# Substitutions in an antibody Fv against a winged helix-turn-helix regulator

The starting design was an antibody Fv with no confidently predicted position on its target, a winged helix-turn-helix transcriptional regulator from Methanosarcina mazei. Every structure and binding outcome here was computed, and none was measured.

Target sequence: MEIIREIINDPQISIVELSQKIGLGTTAIENNITKFKEKGILKRVGPAKGGHWEIIDESKNENIDEASEL

Starting design: VH: QVQLVQSGAEVKKPGASVKVSCKASGYISTYSLIHWVRQAPGQGLEWMGEIFLPDGKTNYNEKFKSRVTMTRDTSTSTVYMELSSLRSEDTAVYYCARQTVESPAGLWGQGTTVTVSS VL: DIQMTQSPSSLSASVGDRVTITCRASQGISYHLAWYQQKPGKAPKLLIYSASSLHTGVPSRFSGSGSGTDFTFTISSLQPEDIATYYCQQNYNGQWTFGQGTKLEIK

Predicted structure:
Amino acid sequence: MEIIREIINDPQISIVELSQKIGLGTTAIENNITKFKEKGILKRVGPAKGGHWEIIDESKNENIDEASEL
Amino acid sequence: QVQLVQSGAEVKKPGASVKVSCKASGYISTYSLIHWVRQAPGQGLEWMGEIFLPDGKTNYNEKFKSRVTMTRDTSTSTVYMELSSLRSEDTAVYYCARQTVESPAGLWGQGTTVTVSS
Amino acid sequence: DIQMTQSPSSLSASVGDRVTITCRASQGISYHLAWYQQKPGKAPKLLIYSASSLHTGVPSRFSGSGSGTDFTFTISSLQPEDIATYYCQQNYNGQWTFGQGTKLEIK
């Protein structure tokens, strides 16, 4: 969740900057980002250099039914 | 359209506590930061802190850290700000604001007036 | 602590004038700057984010520029409804800091 919080604060944040702010190695940051992408939570928009992150919140687009659970 | 609706005005005595609520009038994004900002009469805007809705983790302005508590109830789409040991200097309008990756602080509550008087 | 200094603290201008407000950060904040409009008795309204991006529904007469420490907010042609106090705000270091505000009046 710390990675997602930092991305909300800076959608253009780099892997290196995330590593510095969170205190994890760049490989650990990349692995967590890969997991978020595989879950459909996070995506990269635009080029690797100069692009930005987007957070996909699927609950935002649903009519919530109390009988529906995940 | 989503609105942030805050609880009503409060009158408190010095030394008391106040708890202000901020509720989304529609569905709020799980991946949101909720900020609290206050404004004393005739003064500028002062950031008090933020709460991250997914995990409830807070980040407080050092000035308020010893007296402020922010909490959230995701089931009711409501956040709370509690300020303890009130002083007359805490008389202000208190606002909540939502930040998402798409909208840095584009959605604000209507404000809650808190008056601290003897 | 990042301090934000706005200039001027107040100004008067005529309808149709170009209005410029500046904001200076005490250290580099890249593009992490927003501009807000606040009318009496109302919550702040976001106009500009990321130094130069217009928030949805904001008229094109409003613009922002700058990066690093020096930022500029411009109203290209002042309208009567633009009477307000304007604030800059940084979001660089995981905290928000507002400038002291600029009160804009119409002559």

HC and LC mark the antibody's heavy and light chains, each numbered sequentially; residues without either label belong to the target. Each variant was compared with the parent sequence, the best design up to that point.

## 1. LC p.Asn91Ser

Summary for LC p.Asn91Ser: a neutral change in predicted binding. Shortening this polar CDR-L3 side chain left the pose unresolved, and the parent sequence stayed.

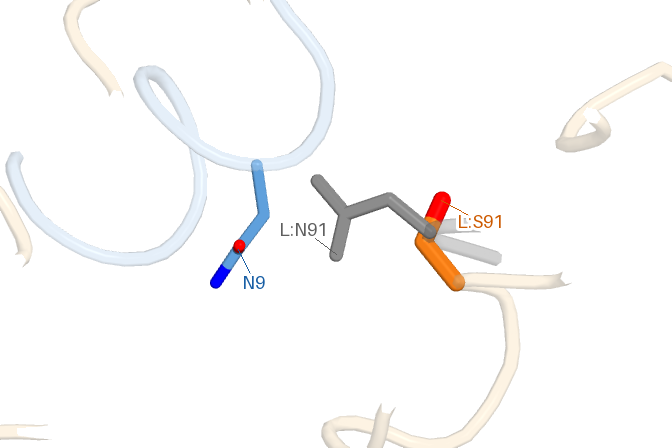
LC p.Asn91Ser near Asn9, with the old side chain gray, the new one orange and target residues blue. In every panel, a dashed line is a polar contact in that particular model; the discussion ignores those that don't recur across predictions.

## 2. HC p.Glu102Lys

The model suggested that HC p.Glu102Lys left affinity about where it was. Reversing this CDR-H3 charge produced no reliable pose, and the substitution was set aside.

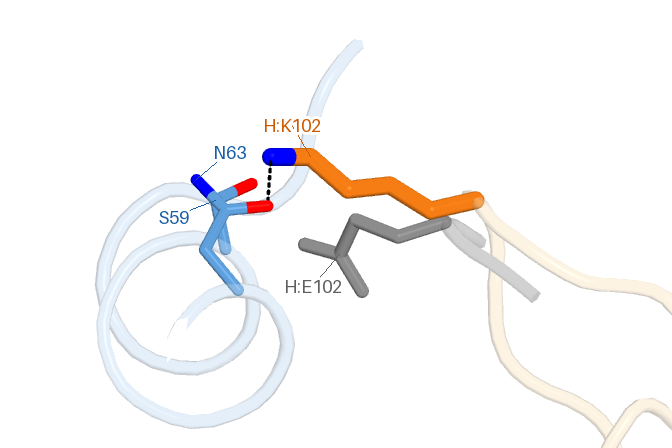
HC p.Glu102Lys near Ser59 and Asn63, with the old binder overlaid on the new pose.

## 3. HC p.Thr100Ser

With HC p.Thr100Ser, predicted target engagement was comparable to that of the parent sequence, which was retained. This CDR-H3 residue lost a methyl group and kept its hydroxyl, but placement remained uncertain.

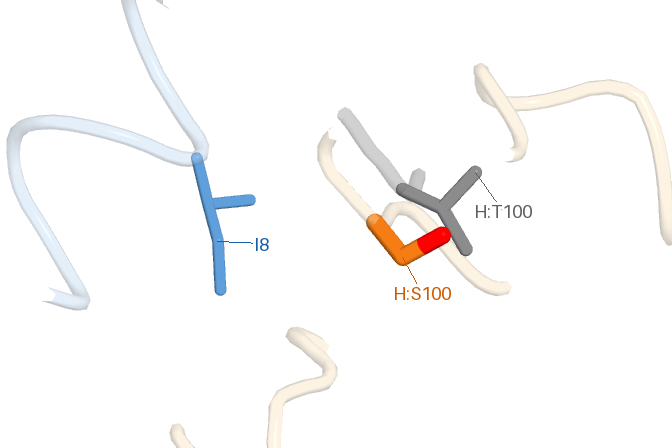
HC p.Thr100Ser near Ile8.

## 4. HC p.Thr100Leu

Summary for HC p.Thr100Leu: a predicted setback, and it was dropped. The position may prefer a small polar residue to a larger hydrophobic one, though there was no dependable pose to show why.

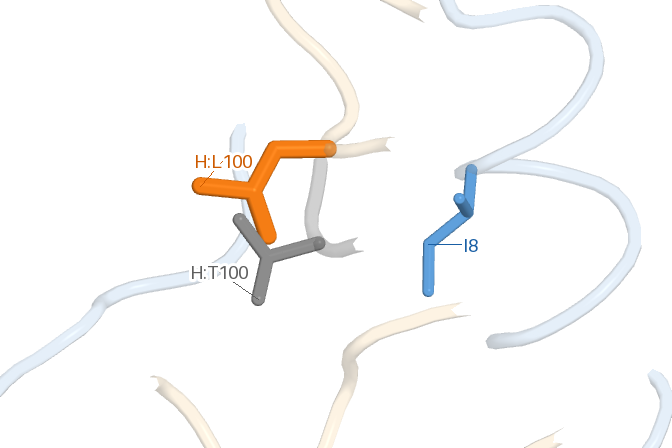
HC p.Thr100Leu near Ile8.

## 5. HC p.Pro104Arg

The model suggested that HC p.Pro104Arg raised affinity greatly. A confident pose emerged, with the new CDR-H3 arginine resting against Pro11, in a target loop. Removing proline may have freed the backbone, while arginine offered a long packing surface and a charge suited to an acidic target. This became the parent sequence.

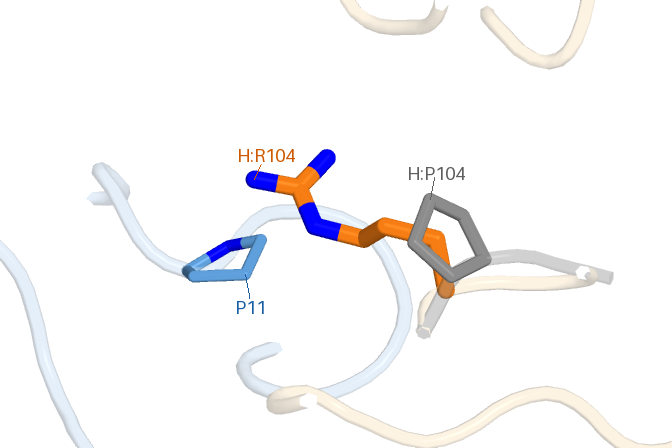
HC p.Pro104Arg beside Pro11.

## 6. HC p.Ser29Met

With HC p.Ser29Met, predicted engagement was about equal to that of the parent sequence. In CDR-H1, serine had packed against Asp57 and hydrogen-bonded to it; methionine made no lasting contact. HC Tyr27 also lost its hydrogen bond to Ser59. These bonds seemed dispensable here, but the variant offered no gain and was not kept.

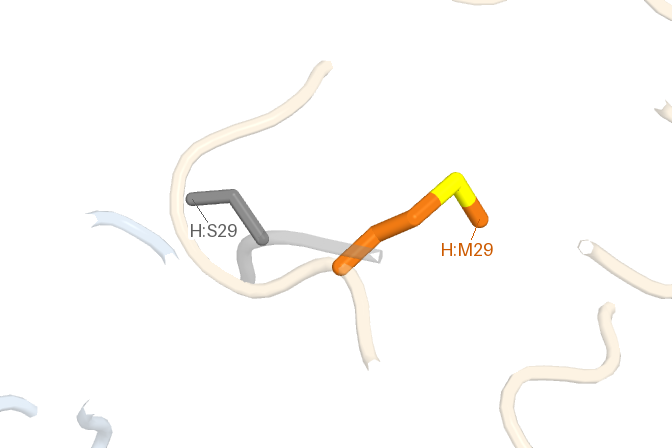
HC p.Ser29Met, with the old binder overlaid on the new pose and no target residue close enough to draw.

## 7. HC p.Ile28Tyr/p.Arg104Tyr

Summary for HC p.Ile28Tyr/p.Arg104Tyr: a setback in predicted binding. HC position 28, in CDR-H1, held no steady contact with either side chain. HC Tyr104 gave up arginine's packing against Pro11, and the bond from HC Tyr27 to Ser59 disappeared. Losing arginine was a plausible cause, though the substitutions were not separated. Both were discarded.

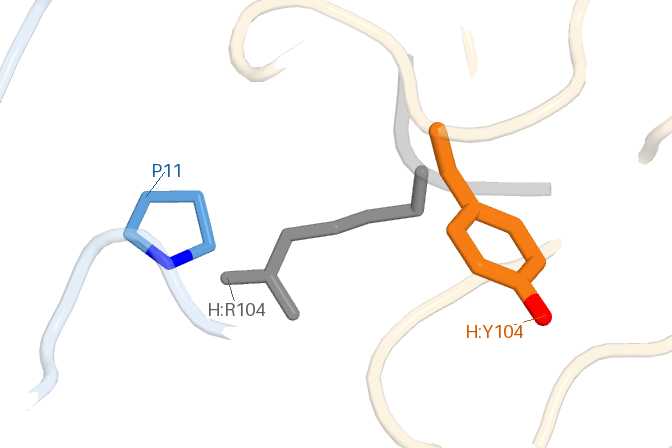
HC p.Arg104Tyr near Pro11.

## 8. HC p.Arg104Met

The model suggested that HC p.Arg104Met left affinity far lower than before. The confident pose was lost, and with it the Pro11 contact. Methionine is long and flexible too, so arginine's benefit probably involved its charged guanidinium group, beyond the mere removal of proline. Arginine stayed.

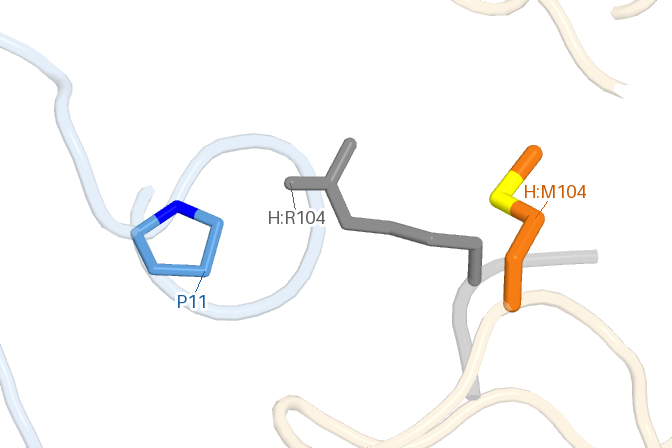
HC p.Arg104Met near Pro11.

## 9. HC p.Glu102Lys and LC p.Asn91Ser

Together, HC p.Glu102Lys and LC p.Asn91Ser improved predicted engagement over the parent sequence. The contacts did not explain it. Neither residue at HC position 102 touched the target consistently, LC Ser91 lost asparagine's glancing contact with Asn9, and HC Tyr27 lost its bond to Ser59.

Trading a negative charge for a positive one may have suited the acidic target. However, each substitution had been tried alone only on the starting design, to no clear effect, so neither could take the credit. Both were carried forward.

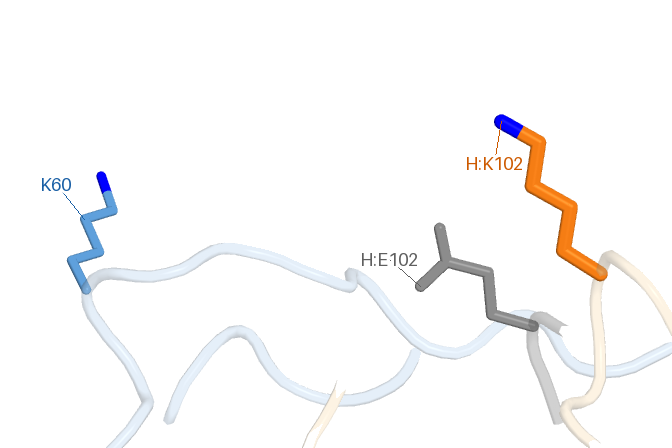
HC p.Glu102Lys near Lys60.

## 10. LC p.Gln95Thr

Summary for LC p.Gln95Thr: a neutral change in the prediction. Neither side chain at this CDR-L3 position engaged the target steadily. LC Tyr31 gained packing against Gln12 without evident benefit, and the parent sequence stood.

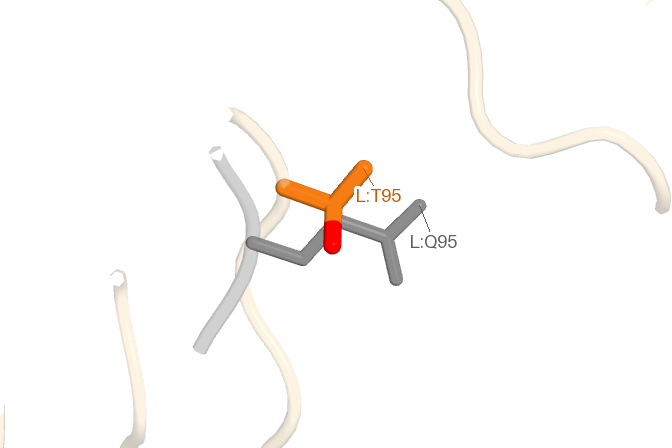
LC p.Gln95Thr, with no target residue close enough to draw.

## 11. HC p.Gln99Ile/p.Arg104Lys

The model suggested that HC p.Gln99Ile/p.Arg104Lys lowered affinity sharply. In CDR-H3, HC Gln99 had both packed against Ile8 and hydrogen-bonded to its backbone. Isoleucine kept the packing, but its side chain cannot form that bond. HC Lys104 preserved the positive charge yet only grazed Pro11. Either loss could have mattered, and both substitutions were dropped.

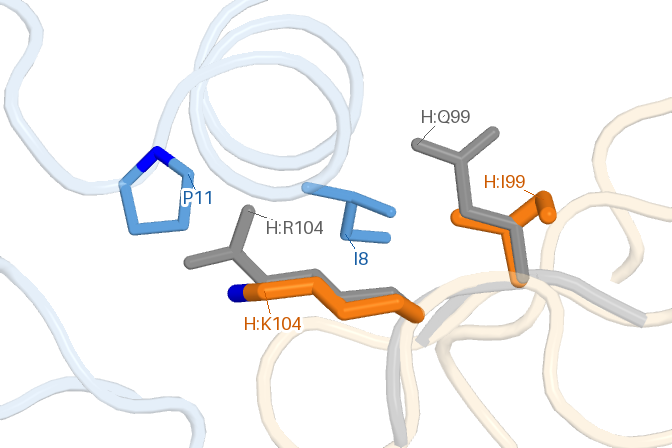
HC p.Gln99Ile/p.Arg104Lys near Ile8 and Pro11, with the old binder overlaid on the new pose.

## 12. HC p.Leu33Pro/p.Pro54Glu

With HC p.Leu33Pro/p.Pro54Glu, predicted engagement fell far below that of the parent sequence. HC Leu33, in CDR-H1, had lain against Arg5 and Ile8, and HC Pro54, in CDR-H2, against Met1. The variant had no trustworthy pose. Proline may have distorted the backbone, or glutamate may have suited the nonpolar Met1 poorly. Neither was kept.

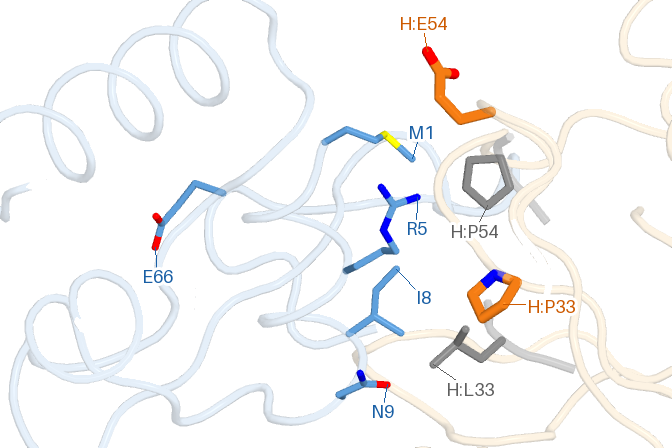
HC p.Leu33Pro/p.Pro54Glu with Met1, Arg5, Ile8, Asn9 and Glu66.

## 13. HC p.Phe52Arg

Summary for HC p.Phe52Arg: a predicted setback. The CDR-H2 phenylalanine had covered Met1, Ile4, Arg5 and Ile8, at the target's N-terminus and first helix. Arginine retained only the Arg5 packing, while forming a salt bridge with Glu2.

Elsewhere, HC Asp55 gained contact with Met1, and the backbones of LC Ser91 and LC Tyr92 hydrogen-bonded to Asn9 and Lys21, respectively. These gains apparently could not replace broad nonpolar coverage, so phenylalanine stayed.

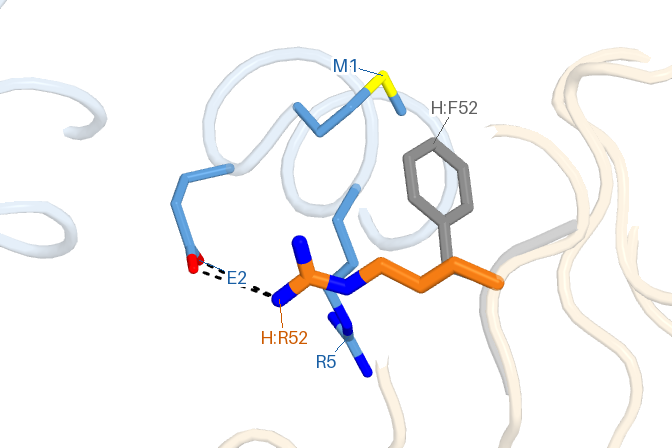
HC p.Phe52Arg with Met1, Glu2 and Arg5, the old binder overlaid on the new pose.

## 14. HC p.Thr100Ser

The model suggested that HC p.Thr100Ser, on the current parent sequence, left affinity higher than before. Threonine had merely brushed Ile8, whereas serine hydrogen-bonded to Glu58, in a helical stretch. New backbone hydrogen bonds also linked HC Ser103 to Glu58 and HC Ser29 to Glu62.

The smaller side chain may have let CDR-H3 settle against this acidic region, consistent with leucine's earlier cost. Serine had been neutral in variant 3, perhaps because there was no settled pose to refine. This time it was carried forward.

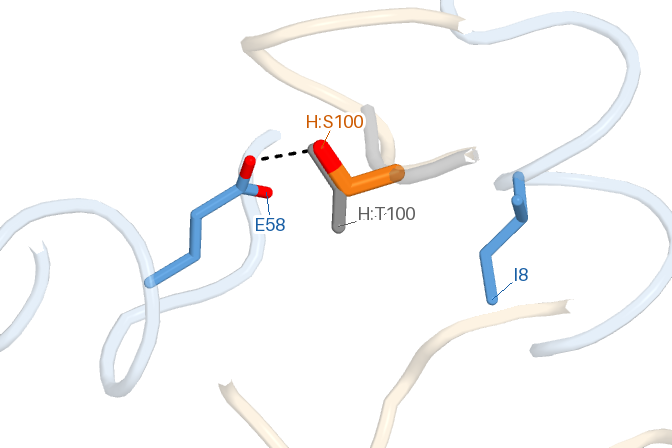
HC p.Thr100Ser with Ile8 and Glu58, the old binder overlaid on the new pose.

## 15. HC p.Ser29Asp/p.Tyr31Leu

With HC p.Ser29Asp/p.Tyr31Leu, predicted engagement was greatly reduced relative to the parent sequence. HC Ser29 had hydrogen-bonded to Asp57, packed against Glu58 and bonded through its backbone to Glu62. Aspartate instead pressed a like charge against Asp57. HC Tyr31, also in CDR-H1, had spanned Met1, Ile4, Ile41 and the strand residue Ile55; leucine reached only Ile55.

The pose shifted, breaking HC Tyr27's packing against Asn61, HC Arg98's salt bridge with Glu62 and HC Ser100's bond to Glu58. Repulsion and reduced packing were both plausible causes, and the pair was discarded.

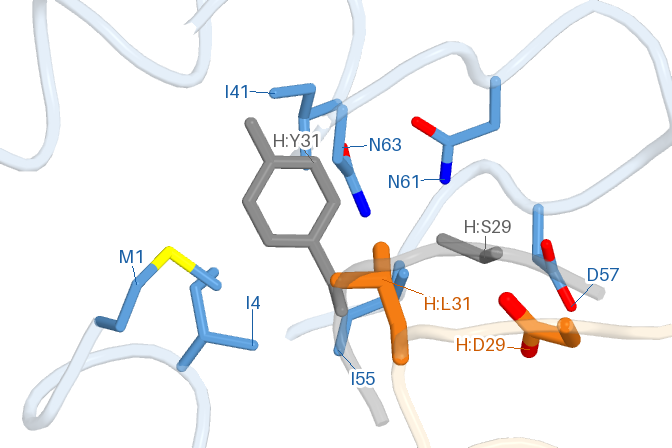
HC p.Ser29Asp/p.Tyr31Leu with Met1, Ile4, Ile41, Ile55, Asp57, Asn61 and Asn63.

## 16. HC p.Phe52Leu and LC p.His32Phe

Summary for HC p.Phe52Leu with LC p.His32Phe: a setback in predicted binding. HC Leu52 still touched Met1 and Arg5 but missed Ile4 and Ile8. In CDR-L1, LC Phe32 packed against Asp10 as histidine had, though without its polar character.

HC Gln1 gained a hydrogen bond to Asn63, while HC Asp55 met Met1 and LC Lys45 met Leu70. The reduced coverage of the helix echoed variant 13, but the LC substitution could also have contributed. Neither was retained.

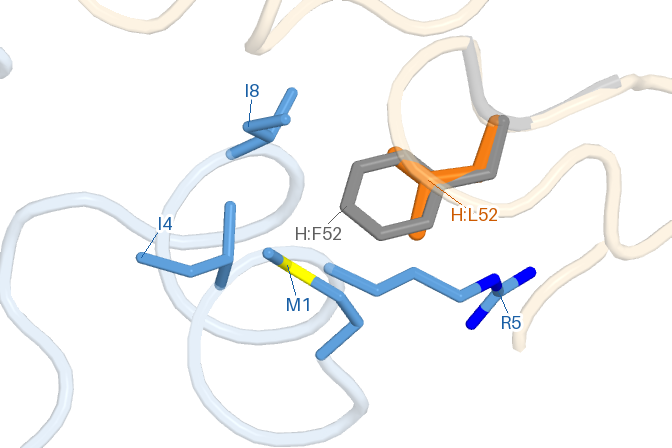
HC p.Phe52Leu with Met1, Ile4, Arg5 and Ile8.

## The final design and what the target favors

The best design was variant 14, carrying HC p.Thr100Ser/p.Glu102Lys/p.Pro104Arg and LC p.Asn91Ser. It had a confident modelled interface and was predicted to bind far better than the starting design.

Final design: VH: QVQLVQSGAEVKKPGASVKVSCKASGYISTYSLIHWVRQAPGQGLEWMGEIFLPDGKTNYNEKFKSRVTMTRDTSTSTVYMELSSLRSEDTAVYYCARQSVKSRAGLWGQGTTVTVSS VL: DIQMTQSPSSLSASVGDRVTITCRASQGISYHLAWYQQKPGKAPKLLIYSASSLHTGVPSRFSGSGSGTDFTFTISSLQPEDIATYYCQQSYNGQWTFGQGTKLEIK

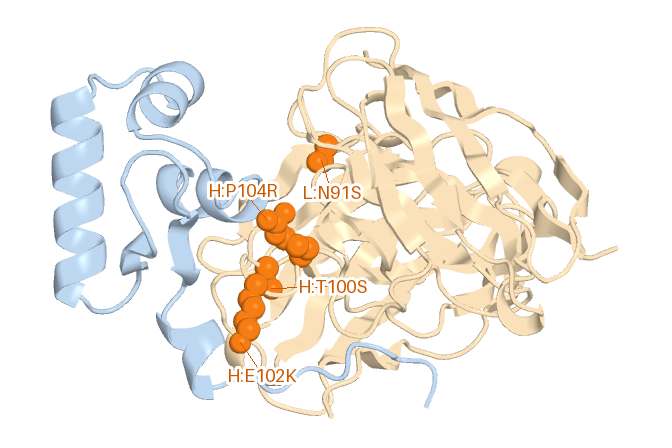
The final complex, with the target pale blue, the binder pale orange and side chains that differ from the start as orange spheres.

The predictions favored broad nonpolar coverage of the surface formed by Met1, Ile4, Ile7, Ile8, Ile41 and Ile55. The aromatic HC Tyr31 and HC Phe52 supplied much of it, alongside HC Leu33, HC Pro54 and HC Val101. HC Gln99 added a hydrogen bond to the Ile8 backbone. Beside Pro11, arginine was the favored residue at HC position 104, and changing it to methionine lost the pose.

Around that surface, the predictions favored polar partners for the target's charges. A small hydroxyl side chain at HC position 100 reached Glu58, as did the CDR-H3 backbone, while HC Tyr27 and HC Ser29 bonded to Asp57 and LC Tyr31 to Asp10. Salt bridges joined HC Glu50 to Arg5, HC Lys57 to Glu2 and HC Arg98 to Glu62, though these HC residues were never varied. HC Lys102 and LC Ser91 were favored only as a pair.

The predictions argued against leucine at HC position 100, replacing HC Arg104, and trading the HC Phe52 ring for a salt bridge. On the weaker evidence of paired substitutions, they also discouraged an acidic side chain beside Asp57, smaller replacements for either aromatic residue, and disturbing HC Leu33, HC Pro54 or HC Gln99.